How do you grip a stretch of protein that is all loop? Our target, a pentapeptide repeat-containing protein from the methanotrophic gill symbiont of Bathymodiolus japonicus, poses that problem. Its site mixes greasy side chains with polar ones and exposed backbone, so a binder must cover the former without leaving the latter short of hydrogen bonds. Every structure here is computed, and every outcome comes from comparing predicted interfaces, with nothing measured.

Here is the target: MNRKMKHKICLSSTDMSNTIIVNTDLSNAVLIDTDLIYTDLSGTDLSHADLTCANLTGCILHGTNLTGTDLRGAILTRAKYTPEQIESAITDETTIF

And here is our starting minibinder, 94 residues long: QKSLFLDGNANLVIVKVPPGTDEDVLKKVRKFFSKVQKVLNDDDLSVDEKVEKILKLIEDFKEELSGYPVEVERLGENTFVVYVPAYNIWIYIQ

A model of the two together, with the target as the first chain:
Amino acid sequence: MNRKMKHKICLSSTDMSNTIIVNTDLSNAVLIDTDLIYTDLSGTDLSHADLTCANLTGCILHGTNLTGTDLRGAILTRAKYTPEQIESAITDETTIF
Amino acid sequence: QKSLFLDGNANLVIVKVPPGTDEDVLKKVRKFFSKVQKVLNDDDLSVDEKVEKILKLIEDFKEELSGYPVEVERLGENTFVVYVPAYNIWIYIQ
């Protein structure tokens, strides 16, 4: 293990529903297929994180950094975000709003 | 959690709460979360100093939840699980 290199946080395919993860550095994290339903992500840095196919239903994304975040296949139904945050992320026709 | 598999210094606090959890309890949980996060992110603290401070924060949290049991399990040098059975609240600190 490289002590000086921060490990990528990998929470893929886990049940993270109804959690509080605010003001946290999750930049470059791997969150593929993660269940984040109703999670408070306010102020969290998700820049360049892989959230492909993640379930973000009802998430609070106030102040969350989504720059370069991969949201392809993700579900953001009833999530709280701004258009600017979504414009900064990677989305396609599979992203559900 | 699969994140425990990474065992490195993750500097991560995750709180899992049931829907509809009492707001007064949530306020106390969020306050605890913030204090632990500050300790974990303090680069001037050694691992031992972080652990000592986290243990104190856990004791303070238990006192704030006076009347409700709080279960604490230490899974490694710097990994803690704090469980509040009355509210089914889980707090993971790594």

The binder's first strand runs along the target, with V15 and V17 making backbone hydrogen bonds to target I20 and N18, and K16 forming a salt bridge with target D15. Its first helix brings in R30, F33 and Q37. Each round applies swaps to the binder that leads so far, which we'll call the incumbent.

## Round 1: Larger side chains

We begin with V15→I, P19→L and F33→W, and the design ranks lower. In the incumbent, these residues rest against target I20, N18 and the I21–V22 pair, respectively. The variant has no reliable placement on the target. Extra bulk may crowd the interface, but we can't single out a swap.

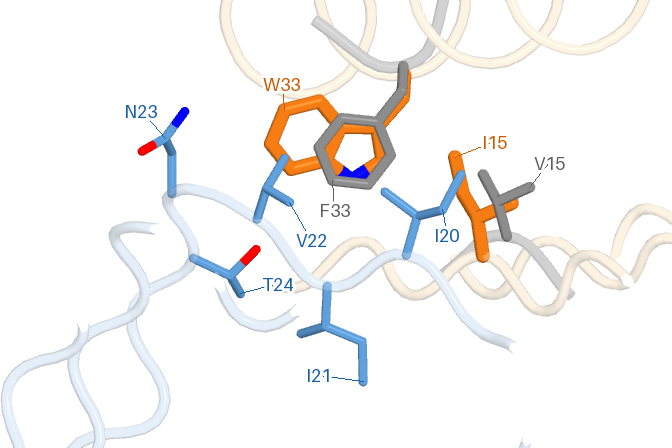
F33→W and V15→I near target I20 through T24, with old side chains gray, new ones orange and target residues blue. These views use one predicted model apiece and draw its polar contacts as dashes; the text follows the consensus of the predictions, so the two can differ.

## Round 2: The tip and the strand

Q1→F, K2→M and V15→H are together expected to reduce affinity. Again the binding arrangement is uncertain. The first two positions hardly meet the target, so suspicion falls on position 15, where a polar ring replaces a valine lying against target I20.

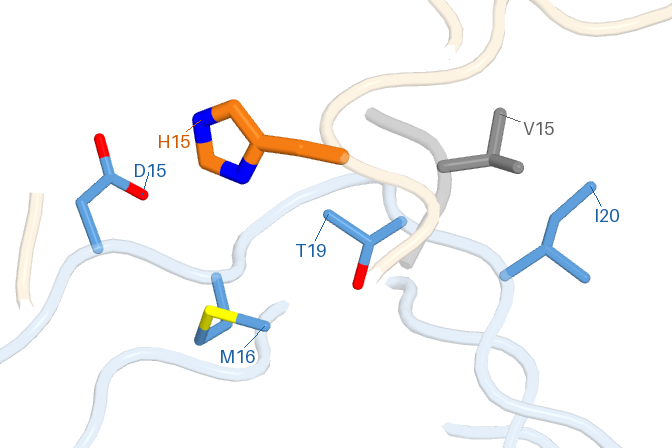
V15→H with target D15, M16, T19 and I20.

## Round 3: Along the first strand

With L12→F, V15→S and V17→S, the design comes out behind in the prediction, and no dependable complex emerges. Binder L12 had contacted target I9, while the valines supplied backbone hydrogen bonds. Serine can make those too, but it favors an extended chain less, which may loosen the pairing.

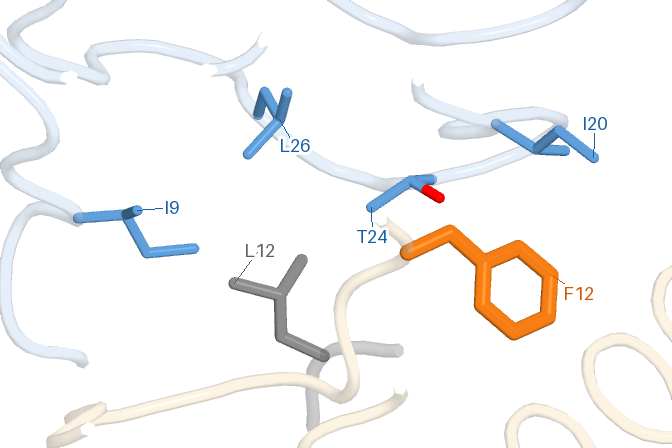
L12→F, laid onto the earlier design's pose, with target I9, I20, T24 and L26.

## Round 4: The helix face

Next come Q1→K, F33→I and Q37→D, which rank lower. We can't place this variant with confidence either. Binder Q37 had hydrogen-bonded to target T24 and the backbone of V22 and N23. Aspartate is shorter and lacks an amide donor, so it may not sustain that network.

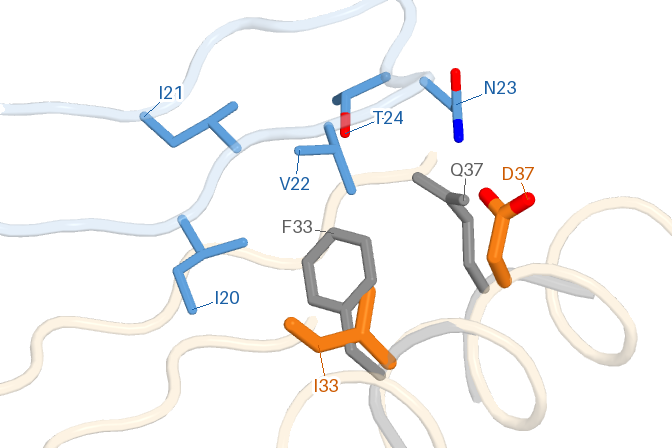
F33→I and Q37→D with target I20 through T24.

## Round 5: The same face again

V13→F, F33→I and Q37→H come out behind in the prediction, with the docking unresolved. Binder V13 only grazed target I20. Histidine may not match glutamine's flexible reach toward target T24, but this round and the previous one share F33→I, so that remains a suspect too.

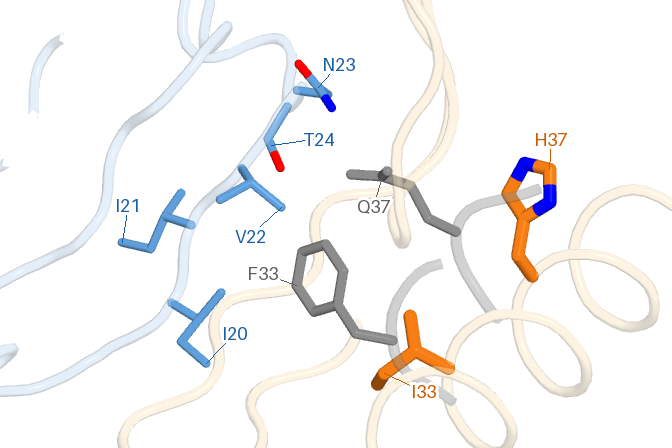
F33→I and Q37→H with target I20 through T24.

## Round 6: Arginine to tyrosine

The pair A10→P and R30→Y is expected to enhance affinity. Binder R30 lay against target I20 and formed a salt bridge with D40. Tyrosine reaches both, now hydrogen-bonding to D40, and adds target V22. A ring with a hydroxyl plausibly suits a greasy patch beside an acid. Proline may also reshape the binder's loop, where N9 takes over from L6 against target I9. Both swaps carry forward.

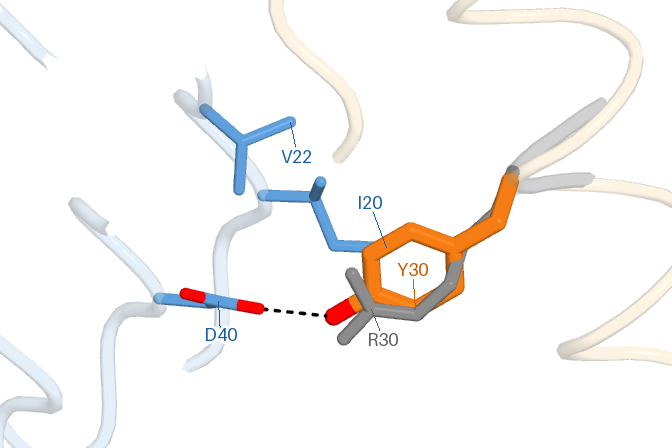
R30→Y with target I20, V22 and D40.

## Round 7: Away from the site

Now K2→P, D7→E and L75→K give a design that ranks higher and becomes the incumbent. None of these positions holds a steady target contact, before or after. Binder Y30 does settle against target D40, but the contacts leave the gain largely unexplained.

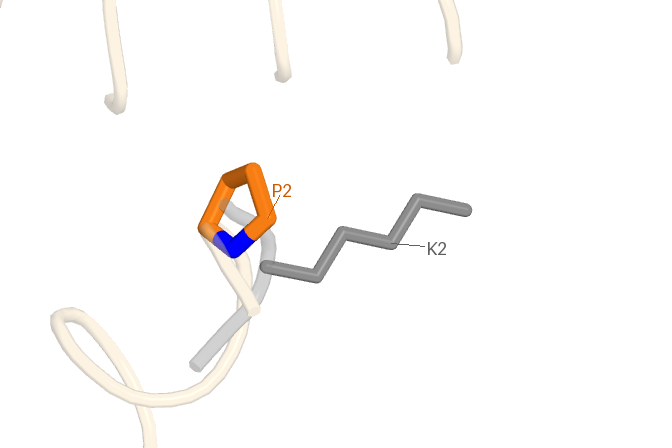
K2→P, with no target residue near enough to draw.

## Round 8: A loop and the third strand

D43→E, T79→K and V81→L come out ahead in the prediction, and we keep all three. None engages the target, yet the interface shifts. Binder V17 gains contact with target I20, and Y30 leans toward V22 and away from D40. Binder N9 and Q37 lose close contact with target I9 and N23, respectively. Any benefit is presumably indirect.

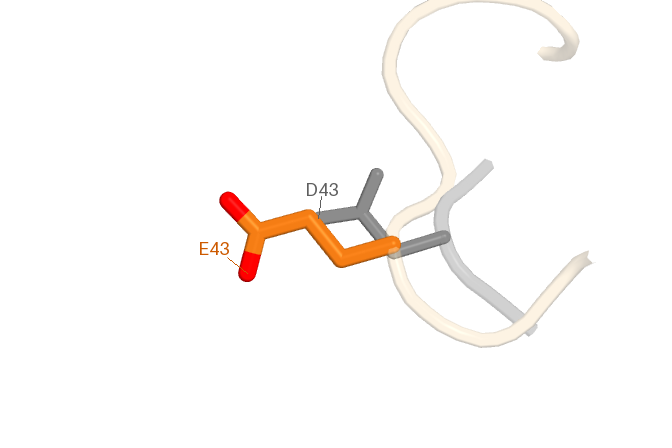
D43→E, with no target residue near enough to draw.

## Round 9: Two outlying positions

With L55→K and V84→I, the ranking is essentially unchanged. Neither the old nor the new side chains engage the target, and the incumbent stays.

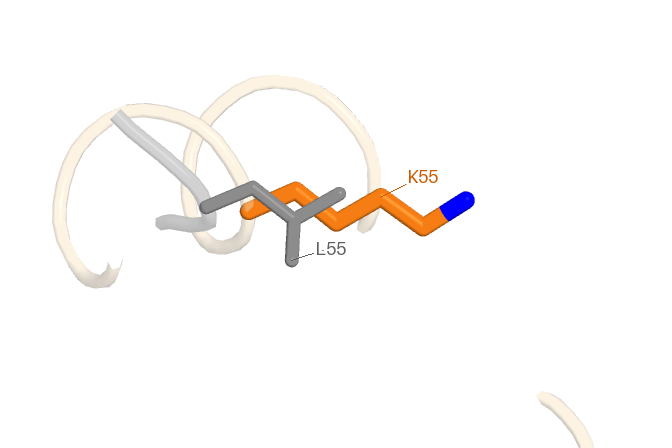
L55→K, with no target residue near enough to draw.

## Round 10: The leading loop and the helix

L4→Y, L6→M and F33→S are expected to enhance affinity. Binder L4 contacted only target M16. Tyrosine keeps that, adds T14 and hydrogen-bonds to the backbone of D15, again serving greasy and polar neighbors at once. Binder M6 retains the leucine's contacts with target I9 and L11.

Notice that serine gives up phenylalanine's hold on target I20, I21 and V22, so that ring is dispensable in this combination. Meanwhile binder I14, Y30 and Q37 close in on target I21, D40 and T24, respectively, as V17 and Y30 let go of target I20 and V22. The three swaps share the credit and enter the incumbent.

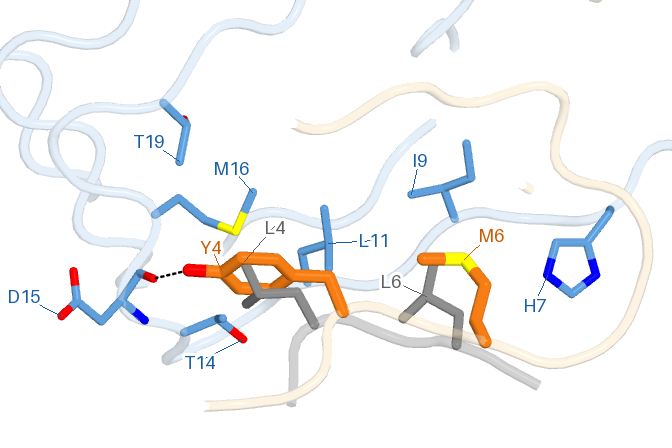
L4→Y and L6→M with target I9, L11, T14, D15 and M16.

## Round 11: Leucine and serine

M6→L with V15→S ranks far lower, and the model offers no trustworthy complex. Leucine has already served at position 6, which points toward the serine. Every variant replacing binder V15 has ended this way, though always alongside other swaps. Valine's size and branching may be a close fit for target I20.

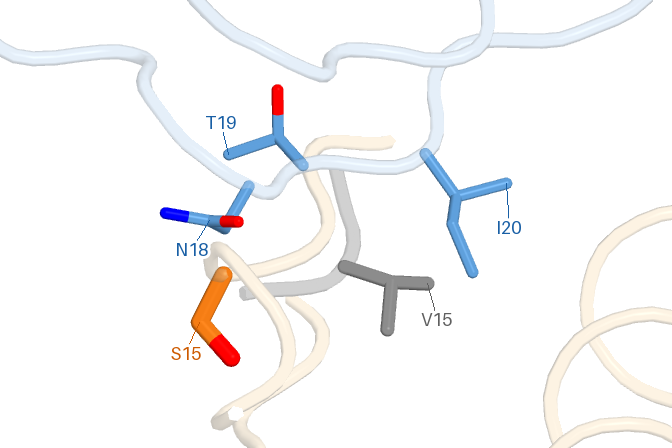
V15→S, laid onto the earlier design's pose, with target N18, T19 and I20.

## Round 12: Both ends of the strand

M6→I, V13→Y and P19→R come out far behind in the prediction. Isoleucine keeps target I9 but loses L11, and tyrosine only skims target I20, I21 and T24. Arginine keeps target N18 and adds Y38, while binder Q37 loosens against target T24. Losing proline's rigidity may cost more than the added contacts return.

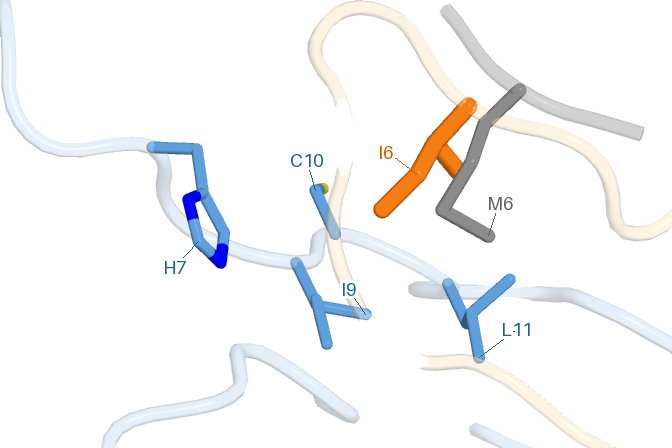
M6→I with target H7, I9, C10 and L11.

## Round 13: Three original residues

Y4→L, P10→A and Y30→R are expected to reduce affinity sharply. Leucine retains only target M16, and alanine just brushes target I9. Arginine restores the salt bridge with target D40 but leaves I20. Near target N23, binder S34 gains a hydrogen bond and N41 loses one. The tyrosines' double duty looks valuable, although this round can't separate the swaps.

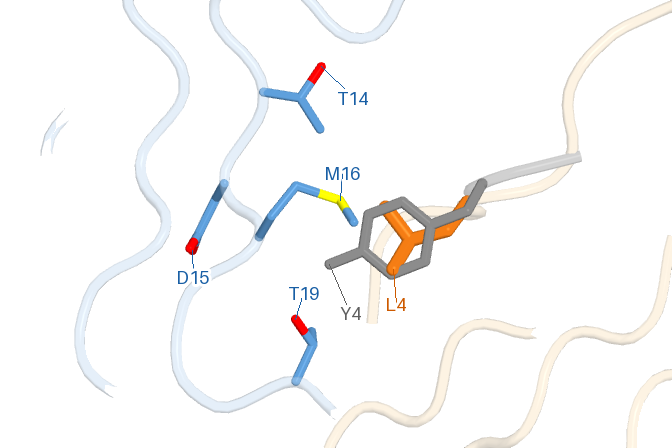
Y4→L with target T14, D15, M16 and T19.

## Round 14: Prolines out and in

The design with M6→L, P19→K and S33→P ranks much lower. Leucine holds target L11 but not I9, and lysine scarcely reaches target N18, where proline sat snugly. The new proline makes no steady contact and may distort the binder's helix, since it lacks a backbone NH.

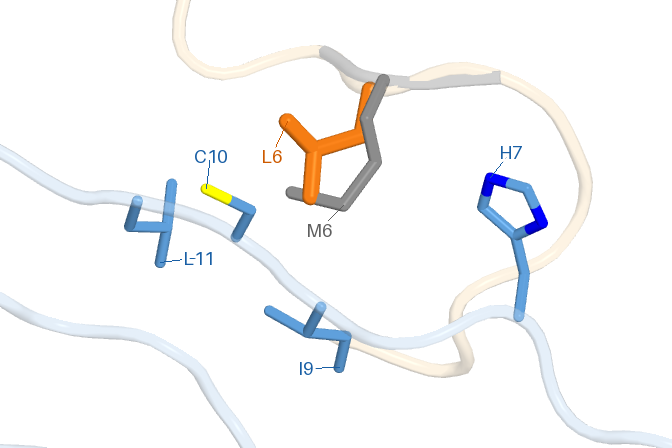
M6→L with target H7, I9, C10 and L11.

## Round 15: Three nonpolar swaps

P10→V, L12→F and Y30→V come out a long way behind in the prediction. Phenylalanine actually gains contact, nestling against target L11, I21, T24 and L26. But V10 loses target I9, and V30 keeps target I20 while giving up the hydrogen bond to D40. Added greasy contact apparently doesn't make up for such losses.

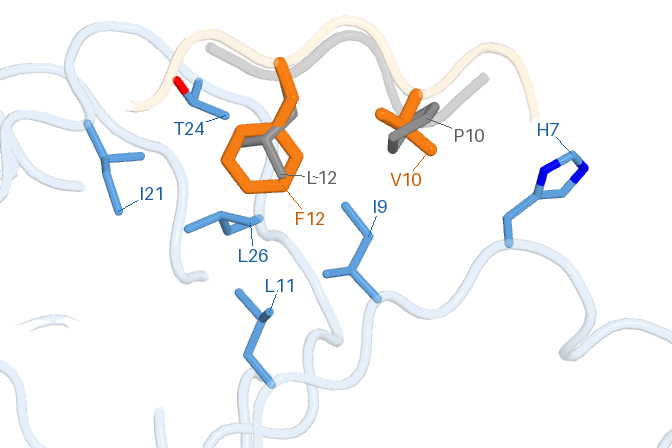
L12→F and P10→V with target I9, L11, I21, T24 and L26.

## Round 16: Modest changes in the loops

M6→L, P10→A and V17→I leave the predicted affinity about level, so the incumbent stays. Leucine loses target L11 and alanine loosens on I9. Isoleucine keeps the backbone bond to target N18 and adds contact with I20. Unless that gain masks a cost, the first two swaps are mild, suggesting that their companions drove the earlier large drops.

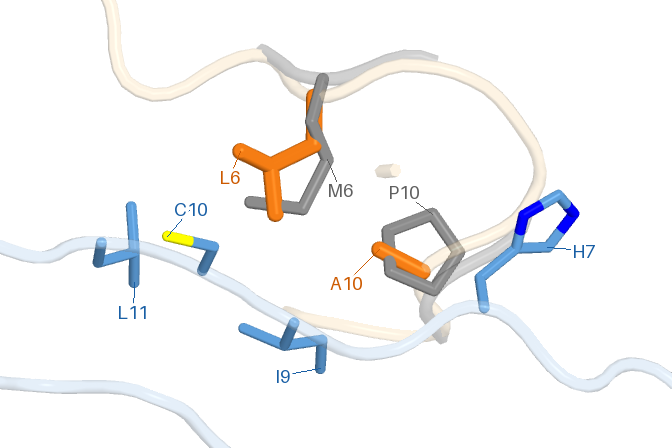
M6→L and P10→A with target H7, I9, C10 and L11.

## What this target wants

The best design comes from round 10 and carries the swaps from rounds 6, 7 and 8 as well. It ranks far higher than the start, with a confidently predicted interface.

Its sequence is: QPSYFMEGNPNLVIVKVPPGTDEDVLKKVYKFSSKVQKVLNDEDLSVDEKVEKILKLIEDFKEELSGYPVEVERKGENKFLVYVPAYNIWIYIQ

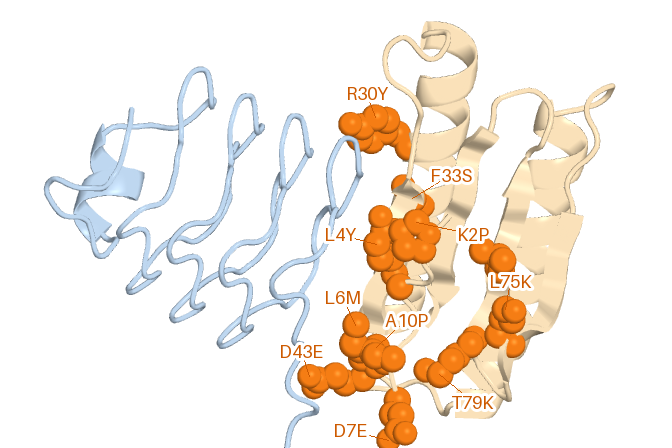
The final complex, with the target pale blue, the binder pale orange and side chains that differ from the start as orange spheres.

The predictions favor a central strand paired with the target's backbone. Binder I14 covers target M16, T19 and I21, valine at 15 fits I20, and K16 supplies a positive charge for D15. A branched residue at 17 pairs with target N18, with proline at 19 resting beside it.

On either side, they favor tyrosines that combine a ring with a hydrogen bond: binder Y4 at target T14 through M16, and Y30 at target I20 and D40. Position 6 suits methionine or leucine near target I9 and L11. The amides of binder Q37 and N41 serve target T24 and N23, while position 33 can be small.

They argue against replacing binder V15, P19 or Q37, dropping the tyrosines, or putting proline at 33, though each warning rests on swaps made in combination.